Binder variants against UPF0235 protein AUJ27_03655

The target is UPF0235 protein AUJ27_03655, from the Patescibacteria group.

Target sequence: MLLKFAHQLNKNNEVCLRLKINPGAPETKIKEILADADGNTIKIDIAAPADKGRANKEIIRFLAKEFEVLKNNIKIIKGAKEKIKLIKITK

Starting binder sequence: SSAELDPEIQYYMDASATELNLAQKLLKQIPGNLRLAAKHRALVKEYNAVQDEADREGNTEGQKEEIKAKLIPVLAKSKALVAELKVAVAQ

Predicted structure:
Amino acid sequence: MLLKFAHQLNKNNEVCLRLKINPGAPETKIKEILADADGNTIKIDIAAPADKGRANKEIIRFLAKEFEVLKNNIKIIKGAKEKIKLIKITK
Amino acid sequence: SSAELDPEIQYYMDASATELNLAQKLLKQIPGNLRLAAKHRALVKEYNAVQDEADREGNTEGQKEEIKAKLIPVLAKSKALVAELKVAVAQ
């Protein structure tokens, strides 16, 4: 489900993702990608609670695995404490 | 990451990330070299797995020594990969 974003990352050396987070899920996985007026929103279950930055750490771990990049190439640029987050990935 | 790391672990992780990021930049110059691209992907995966261990809360001194033992070859392999890529790019 993330192939077009991986292509953008490889082509442009960066990509921005808009995530809608469901924290406290039993498994971290992408549920769906919704296109709207603001672009694509990726709905994702996160197997971590929302507190103490634990969900954010799990998001970064998951994305590093999915995009095959280092964790330090992933930044939450907006919404660190919100369920809607803007993530920048670089390579 | 957000947790305070052992200084040696931090050194090996930072040095390895530097080499792996340089390797990625070199790979962009030879997009058809699937063998070296696969070596980079495998090494990023290995690095990310050790980083997950390092980011655990409450690592014992023994666990920290195990993490350092895993990072030494990761750094060595990352440097070797960069050297191999520099030769390939020059051809």
């Amino acid at each position: 489900m993330l192939l077009k974003f991986a292509h953008q990352l490889n082509k442009n050396n960066e990509v921005c993702l808009r995530l809608k987070i469901n924290p406290g899920a039993p498994e971290t996985k992408i549920k769906e990608i919704l296109a709207d007026a603001d672009g694509n929103t990726i709905k994702i279950d996160i197997a971590a609670p929302a507190d103490k930055g634990r969900a954010n750490k799990e998001i970064i771990r998951f994305l590093a695995k999915e995009f095959e990049v280092l964790k330090n190439n992933i930044k939450i640029i907006k919404g660190a404490k919100e369920k809607i987050k803007l993530i920048k990935i670089t390579k | 990451s957000s947790a305070e790391l052992d200084p040696e672990i931090q050194y090996y992780m930072d040095a390895s990330a530097t080499e792996l990021n340089l390797a990625q930049k070199l790979l962009k110059q030879i997009p058809g070299n699937l063998r070296l691209a696969a070596k980079h992907r495998a090494l990023v995966k290995e690095y990310n797995a050790v980083q997950d261990e390092a980011d655990r809360e409450g690592n014992t001194e023994g666990q920290k020594e195990e993490i350092k033992a895993k990072l030494i070859p990761v750094l060595a392999k990352s440097k070797a990969l960069v050297a191999e890529l520099k030769v390939a790019v020059a051809q």

Every structure and binding outcome here comes from computational prediction, not measurement.

1. After Val44→Gln, does the binder bind the target more or less avidly? Far less avidly, the prediction says. Val44, in the binder's second helix, rests against target Val69 and Leu70, whereas the glutamine variant cannot be placed reliably on the target. A polar amide probably suits this hydrophobic patch poorly. The starting design remains the reference, the best design so far, on which each round builds.

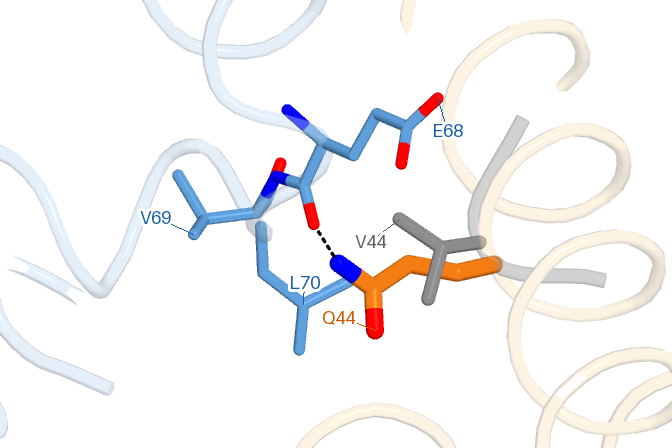
Val44→Gln near target Glu68, Val69 and Leu70, with the old side chain gray, the new one orange and target residues blue. These views use one predicted model apiece and draw its polar contacts as dashes; the discussion ignores those that don't recur across predictions.

2. Will the target be bound less tightly after Gln51→His? No, it is predicted to be bound far more tightly. Histidine keeps this second-helix position against target Lys71 and adds a hydrogen bond to target Asn72. Binder Tyr47 also gains packing and a hydrogen bond with Asn72, and binder Asn48 meets target Leu70, although binder Lys28 loses its hydrogen bond to the backbone of target Lys91. Engaging Asn72 plausibly drives the gain. This variant becomes the reference.

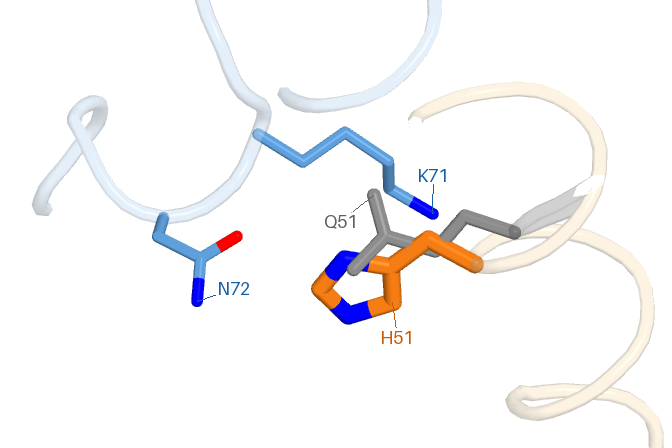
Gln51→His beside target Lys71 and Asn72.

3. Should you expect Val44→Ile to boost binding? No, expect about the same binding. Isoleucine covers target Val69 and Leu70 as valine does. Both side chains are branched and hydrophobic, and the extra carbon seems to add little. The reference keeps valine.

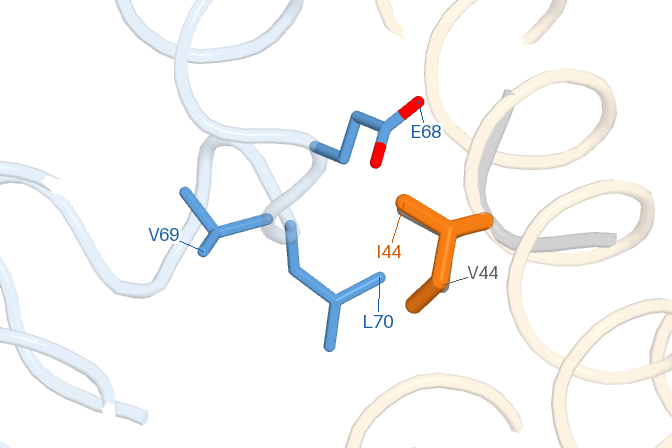
Val44→Ile beside target Glu68, Val69 and Leu70.

4. Should Gln24→Tyr/Asn48→Trp be avoided? Yes, predicted binding drops sharply. In the reference, first-helix Gln24 lies against target Lys91, while second-helix Asn48 fits against target Leu70 and Lys71 and hydrogen-bonds to the backbone of Val69 and Lys71. The variant has no dependable bound structure. Tryptophan may be too bulky to stand in for the small amide, but neither replacement is tested alone, and neither is kept.

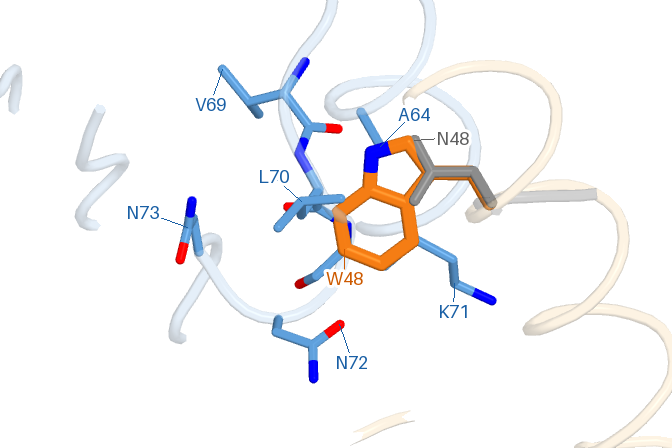
Asn48→Trp, laid onto the earlier design's pose, with target Ala64, Val69, Leu70, Lys71, Asn72 and Asn73.

5. After Asp55→Asn, is the target held more or less avidly? Much less avidly, according to the prediction. Asp55, in the binder's second helix, forms a salt bridge with target Lys71; with asparagine, the binder's placement becomes uncertain. Because asparagine is similar in size but neutral, the negative charge is probably what matters. The reference stands.

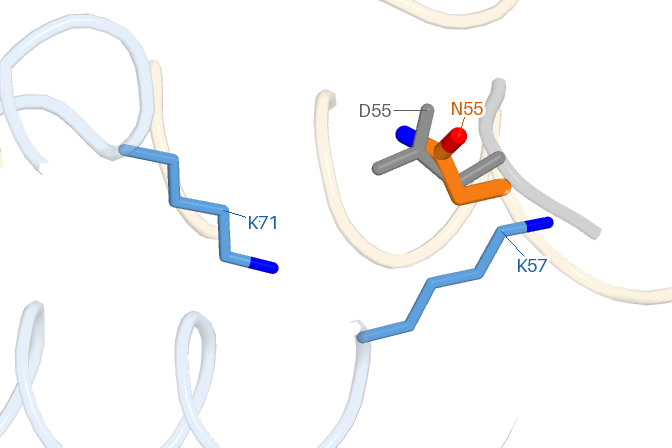
Asp55→Asn with target Lys57 and Lys71.

6. Will the target be bound less tightly after Asp55→Thr? Yes, far less tightly in the model. The salt bridge to target Lys71 disappears, and threonine only grazes target Lys57. A hydroxyl group appears to be a poor substitute for a carboxylate here, so Asp55 stays.

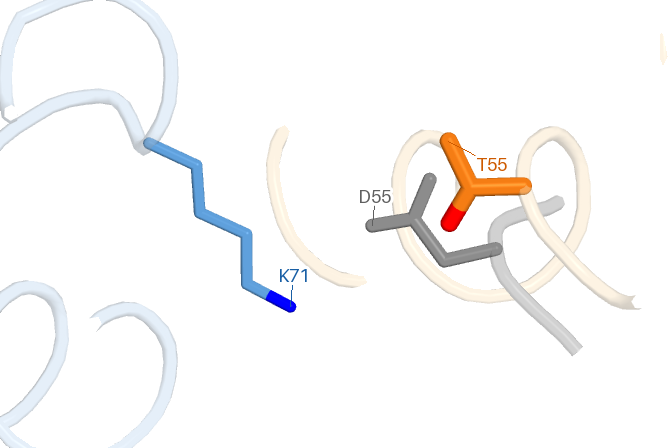
Asp55→Thr with target Lys71.

7. Is Asp55→Trp likely to boost binding? No, expect a steep decline. A large, uncharged ring replaces the acid that pairs with target Lys71, and no convincing complex emerges. Bulk may contribute, but the smaller neutral replacements also fare badly, which points to the missing charge. The reference is unchanged.

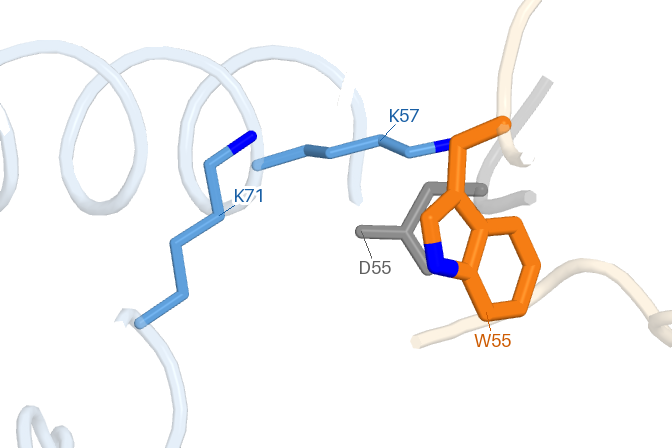
Asp55→Trp with target Lys57 and Lys71.

8. Should Asp52→Glu be avoided? Yes, computed binding drops. Asp52, in the binder's second helix, leans on target Arg61 and forms a salt bridge with target Lys71. Glutamate keeps the Arg61 contact but loses the bridge. The charge is the same, so the longer side chain presumably positions it less well. Asp52 is retained.

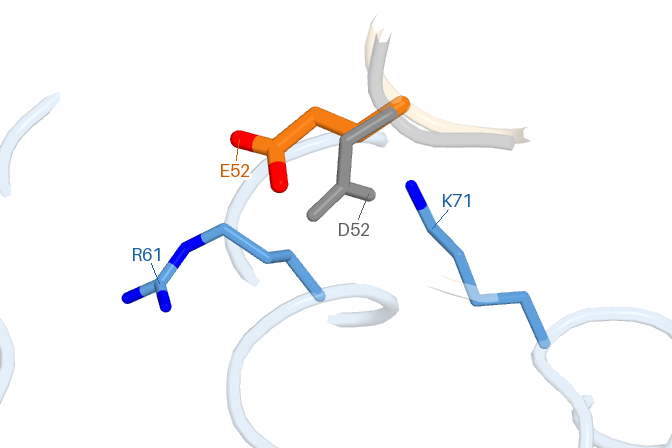
Asp52→Glu with target Arg61 and Lys71.

9. After Met13→Ile/Lys28→Asp, does the binder bind more or less avidly? More avidly, the prediction suggests. In the binder's first helix, Met13 has no lasting target contact, while Ile13 brushes target Asn72. Lys28 hydrogen-bonds to target Asn13, which Asp28 hardly reaches. Elsewhere, binder Ala17 settles against Asn72 and binder Glu57 gains a salt bridge to target Arg54, while Asn72 loses its packing with binder Tyr47 and its hydrogen bond with binder His51. The benefit may be indirect and cannot be assigned to either replacement. Both enter the reference.

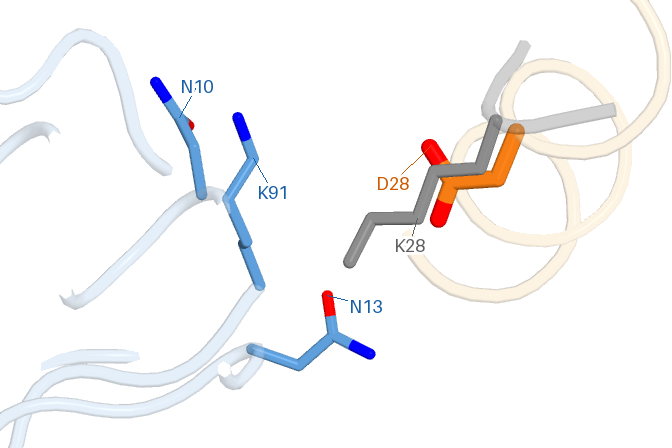
Lys28→Asp with target Asn10, Asn13 and Lys91.

10. Will the target be held less tightly after Asp55→Gly/Glu57→Arg? Yes, the predicted hold is far weaker. Glycine gives up Asp55's salt bridge to target Lys71 and a backbone hydrogen bond to target Lys57. In a binder loop, Arg57 loses the bridge to target Arg54 and merely skims target Lys52. Binder His51 regains its hydrogen bond to target Asn72, but binder Ala17 loses its contact there. Removing acids that face a basic surface is a likely cause, and glycine may also loosen the helix. Neither replacement is kept.

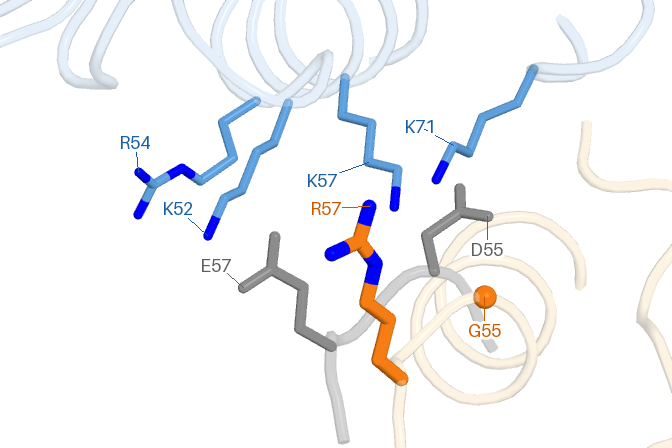
Asp55→Gly/Glu57→Arg with target Lys52, Arg54, Lys57 and Lys71.

11. Should you expect Asn21→His/His51→Gln to boost binding? No, expect a large decline. Asn21, in the binder's first helix, hydrogen-bonds to target Asn73, whereas His21 makes only glancing contact with it and with target Leu70. Gln51 still lies against target Lys71, but binder Ala17 leaves target Asn72, and binder Asn48 loses its Leu70 packing and its hydrogen bond to the Lys71 backbone. Round 2 suggests that giving up His51 explains at least part of the loss. The reference stands.

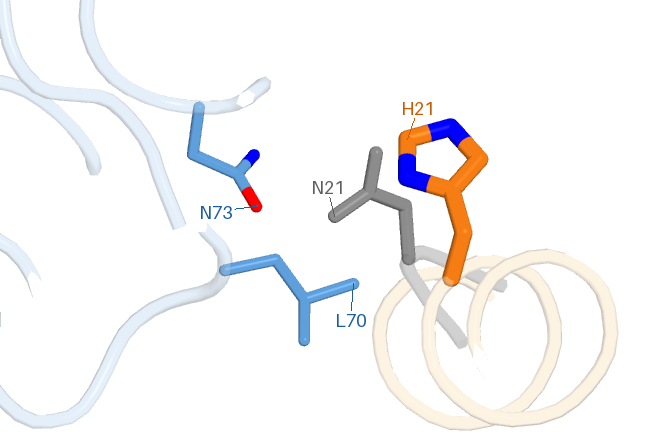
Asn21→His with target Leu70 and Asn73.

12. Should Tyr47→His be avoided? No, it boosts predicted binding. Either ring at this second-helix position rests on target Leu70, but with histidine, binder Asp14 and His51 gain hydrogen bonds to target Asn72. The smaller ring may let these neighbours approach Asn72 more favorably. His47 joins the reference.

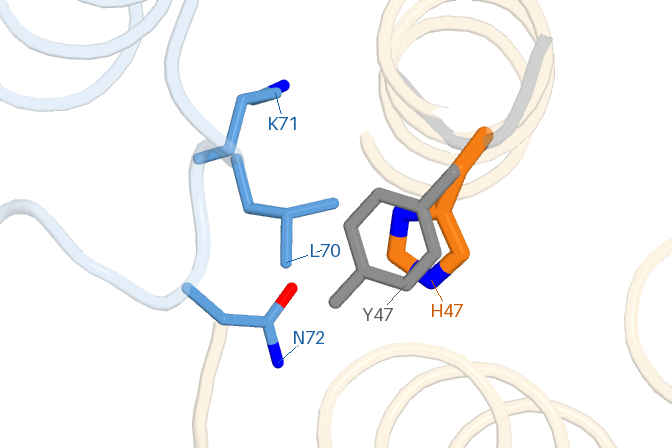
Tyr47→His with target Leu70, Lys71 and Asn72.

13. After Ile13→Val/Asp55→Ser, is binding more or less avid? Less avid, by the prediction. Valine, like isoleucine, just brushes target Asn72. Serine trades the salt bridge with target Lys71 for faint contact with that residue and target Lys57. Binder Asp14 also loses its hydrogen bond to Asn72, and binder Glu57 its bridge to target Arg54. Earlier rounds make the missing Asp55 charge the likelier cause, though it is not isolated here. Neither replacement carries forward.

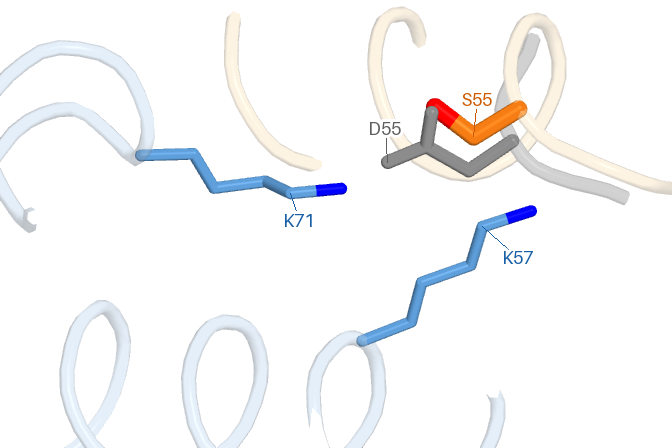
Asp55→Ser with target Lys57 and Lys71.

14. Will the target be bound less tightly after Ser1→Asp/Glu57→Tyr? Yes, modelled binding is weaker. At the binder's N-terminus, Ser1 lightly touches target Lys57, while in the loop Glu57 pairs with target Arg54. Neither new residue keeps a steady contact. Binder Glu4 also loses its salt bridge to target Lys57, and binder Arg56 comes near the like-charged target Arg61. Poorer charge pairing probably outweighs new packing between binder Asp52 and target Lys71, though each replacement's share is unknown. The reference is unchanged.

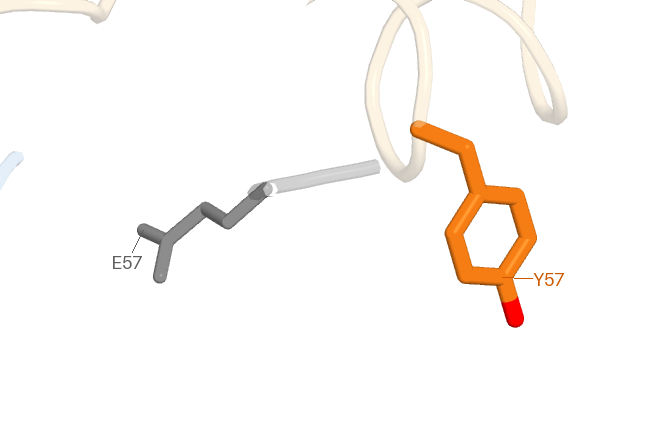
Glu57→Tyr, with the old binder laid onto the new pose and no target residue close enough to draw.

15. Is Asp52→Glu/Asp55→Arg likely to boost binding? No, expect a severe decline. Both positions lose their salt bridges to target Lys71: Glu52 stays against target Arg61, and Arg55 scarcely reaches target Lys57. Binder Arg41 gains contact with target Glu68, but binder Glu4 and Glu57 lose their bridges to target Lys57 and Arg54. Arginine is plausibly repelled by this basic surface, compounding the cost seen in round 8. Both aspartates stay.

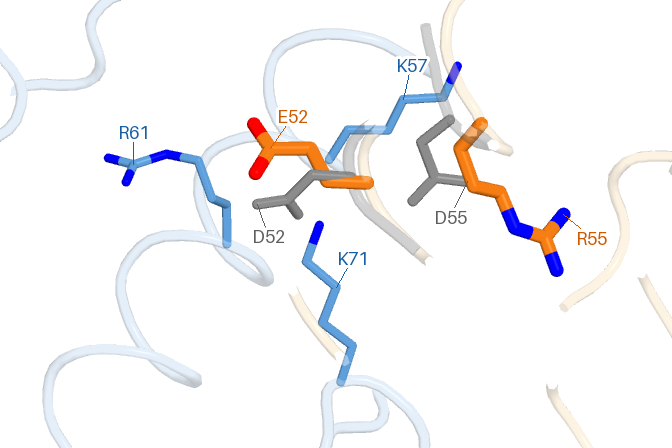
Asp52→Glu/Asp55→Arg with target Lys57, Arg61 and Lys71.

16. Should Asn21→Tyr be avoided? Yes, binding is predicted to drop. Tyrosine forfeits the hydrogen bond to target Asn73 and only grazes target Lys91, while binder Asp14 loses its hydrogen bond to target Asn72. Histidine also misses the Asn73 bond in round 11, so a compact amide seems to fit better than a ring. The reference keeps Asn21.

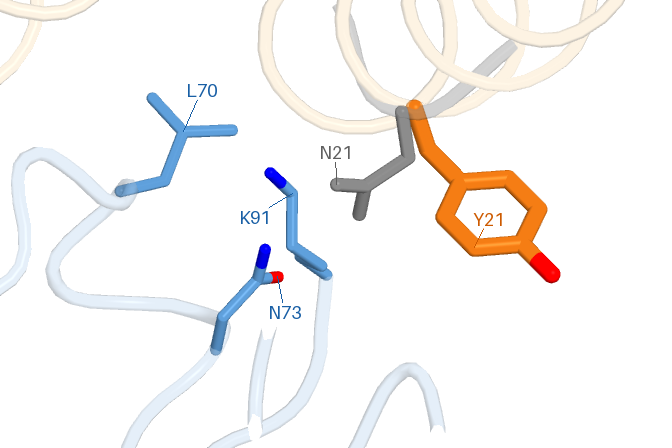
Asn21→Tyr with target Leu70, Asn73 and Lys91.

The best design overall is the reference from round 12. It carries Met13→Ile/Lys28→Asp/Tyr47→His/Gln51→His and is predicted to bind far better than the starting design, with a confidently modelled interface.

Final binder sequence: SSAELDPEIQYYIDASATELNLAQKLLDQIPGNLRLAAKHRALVKEHNAVHDEADREGNTEGQKEEIKAKLIPVLAKSKALVAELKVAVAQ

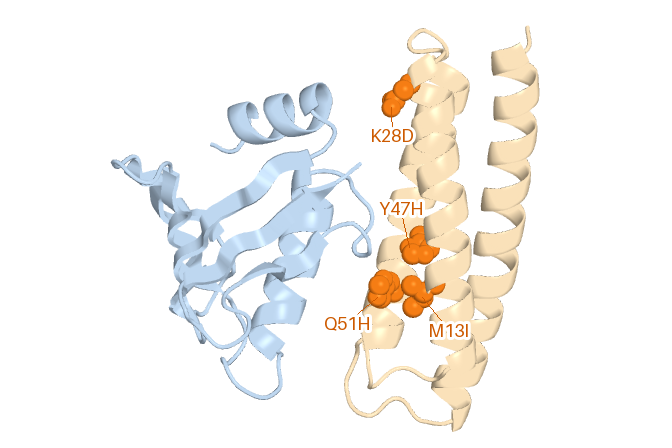
The whole final complex, with the target pale blue, the binder pale orange and side chains that differ from the start as orange spheres.

The predictions favor a binder that covers the target's Val69 to Asn73 loop with packing and hydrogen bonds. Binder Leu20, Val44 and His47 gather around target Leu70, with valine or isoleucine serving about equally at 44. Binder Asn48 bonds to the loop's backbone and Asn21 to target Asn73, while binder Asp14, Ala17 and His51 engage target Asn72. Histidine is preferred to tyrosine at 47 and strongly preferred to glutamine at 51. Binder Ile13 and Asp28 are favored as a pair, despite little direct contact.

They also favor acids facing the target's basic residues. Binder Asp52 and Asp55 pair with target Lys71; length appears to matter at 52, and charge at 55. Binder Glu57 and Glu4 extend the pattern to target Arg54 and Lys57, though neither is tested alone. On the binder, the predictions argue against glutamine at 44, a ring at 21, glutamate at 52 and a neutral or positive residue at 55. On evidence from paired replacements only, they also discourage large aromatics at 24 and 48 and removing the acid at 57.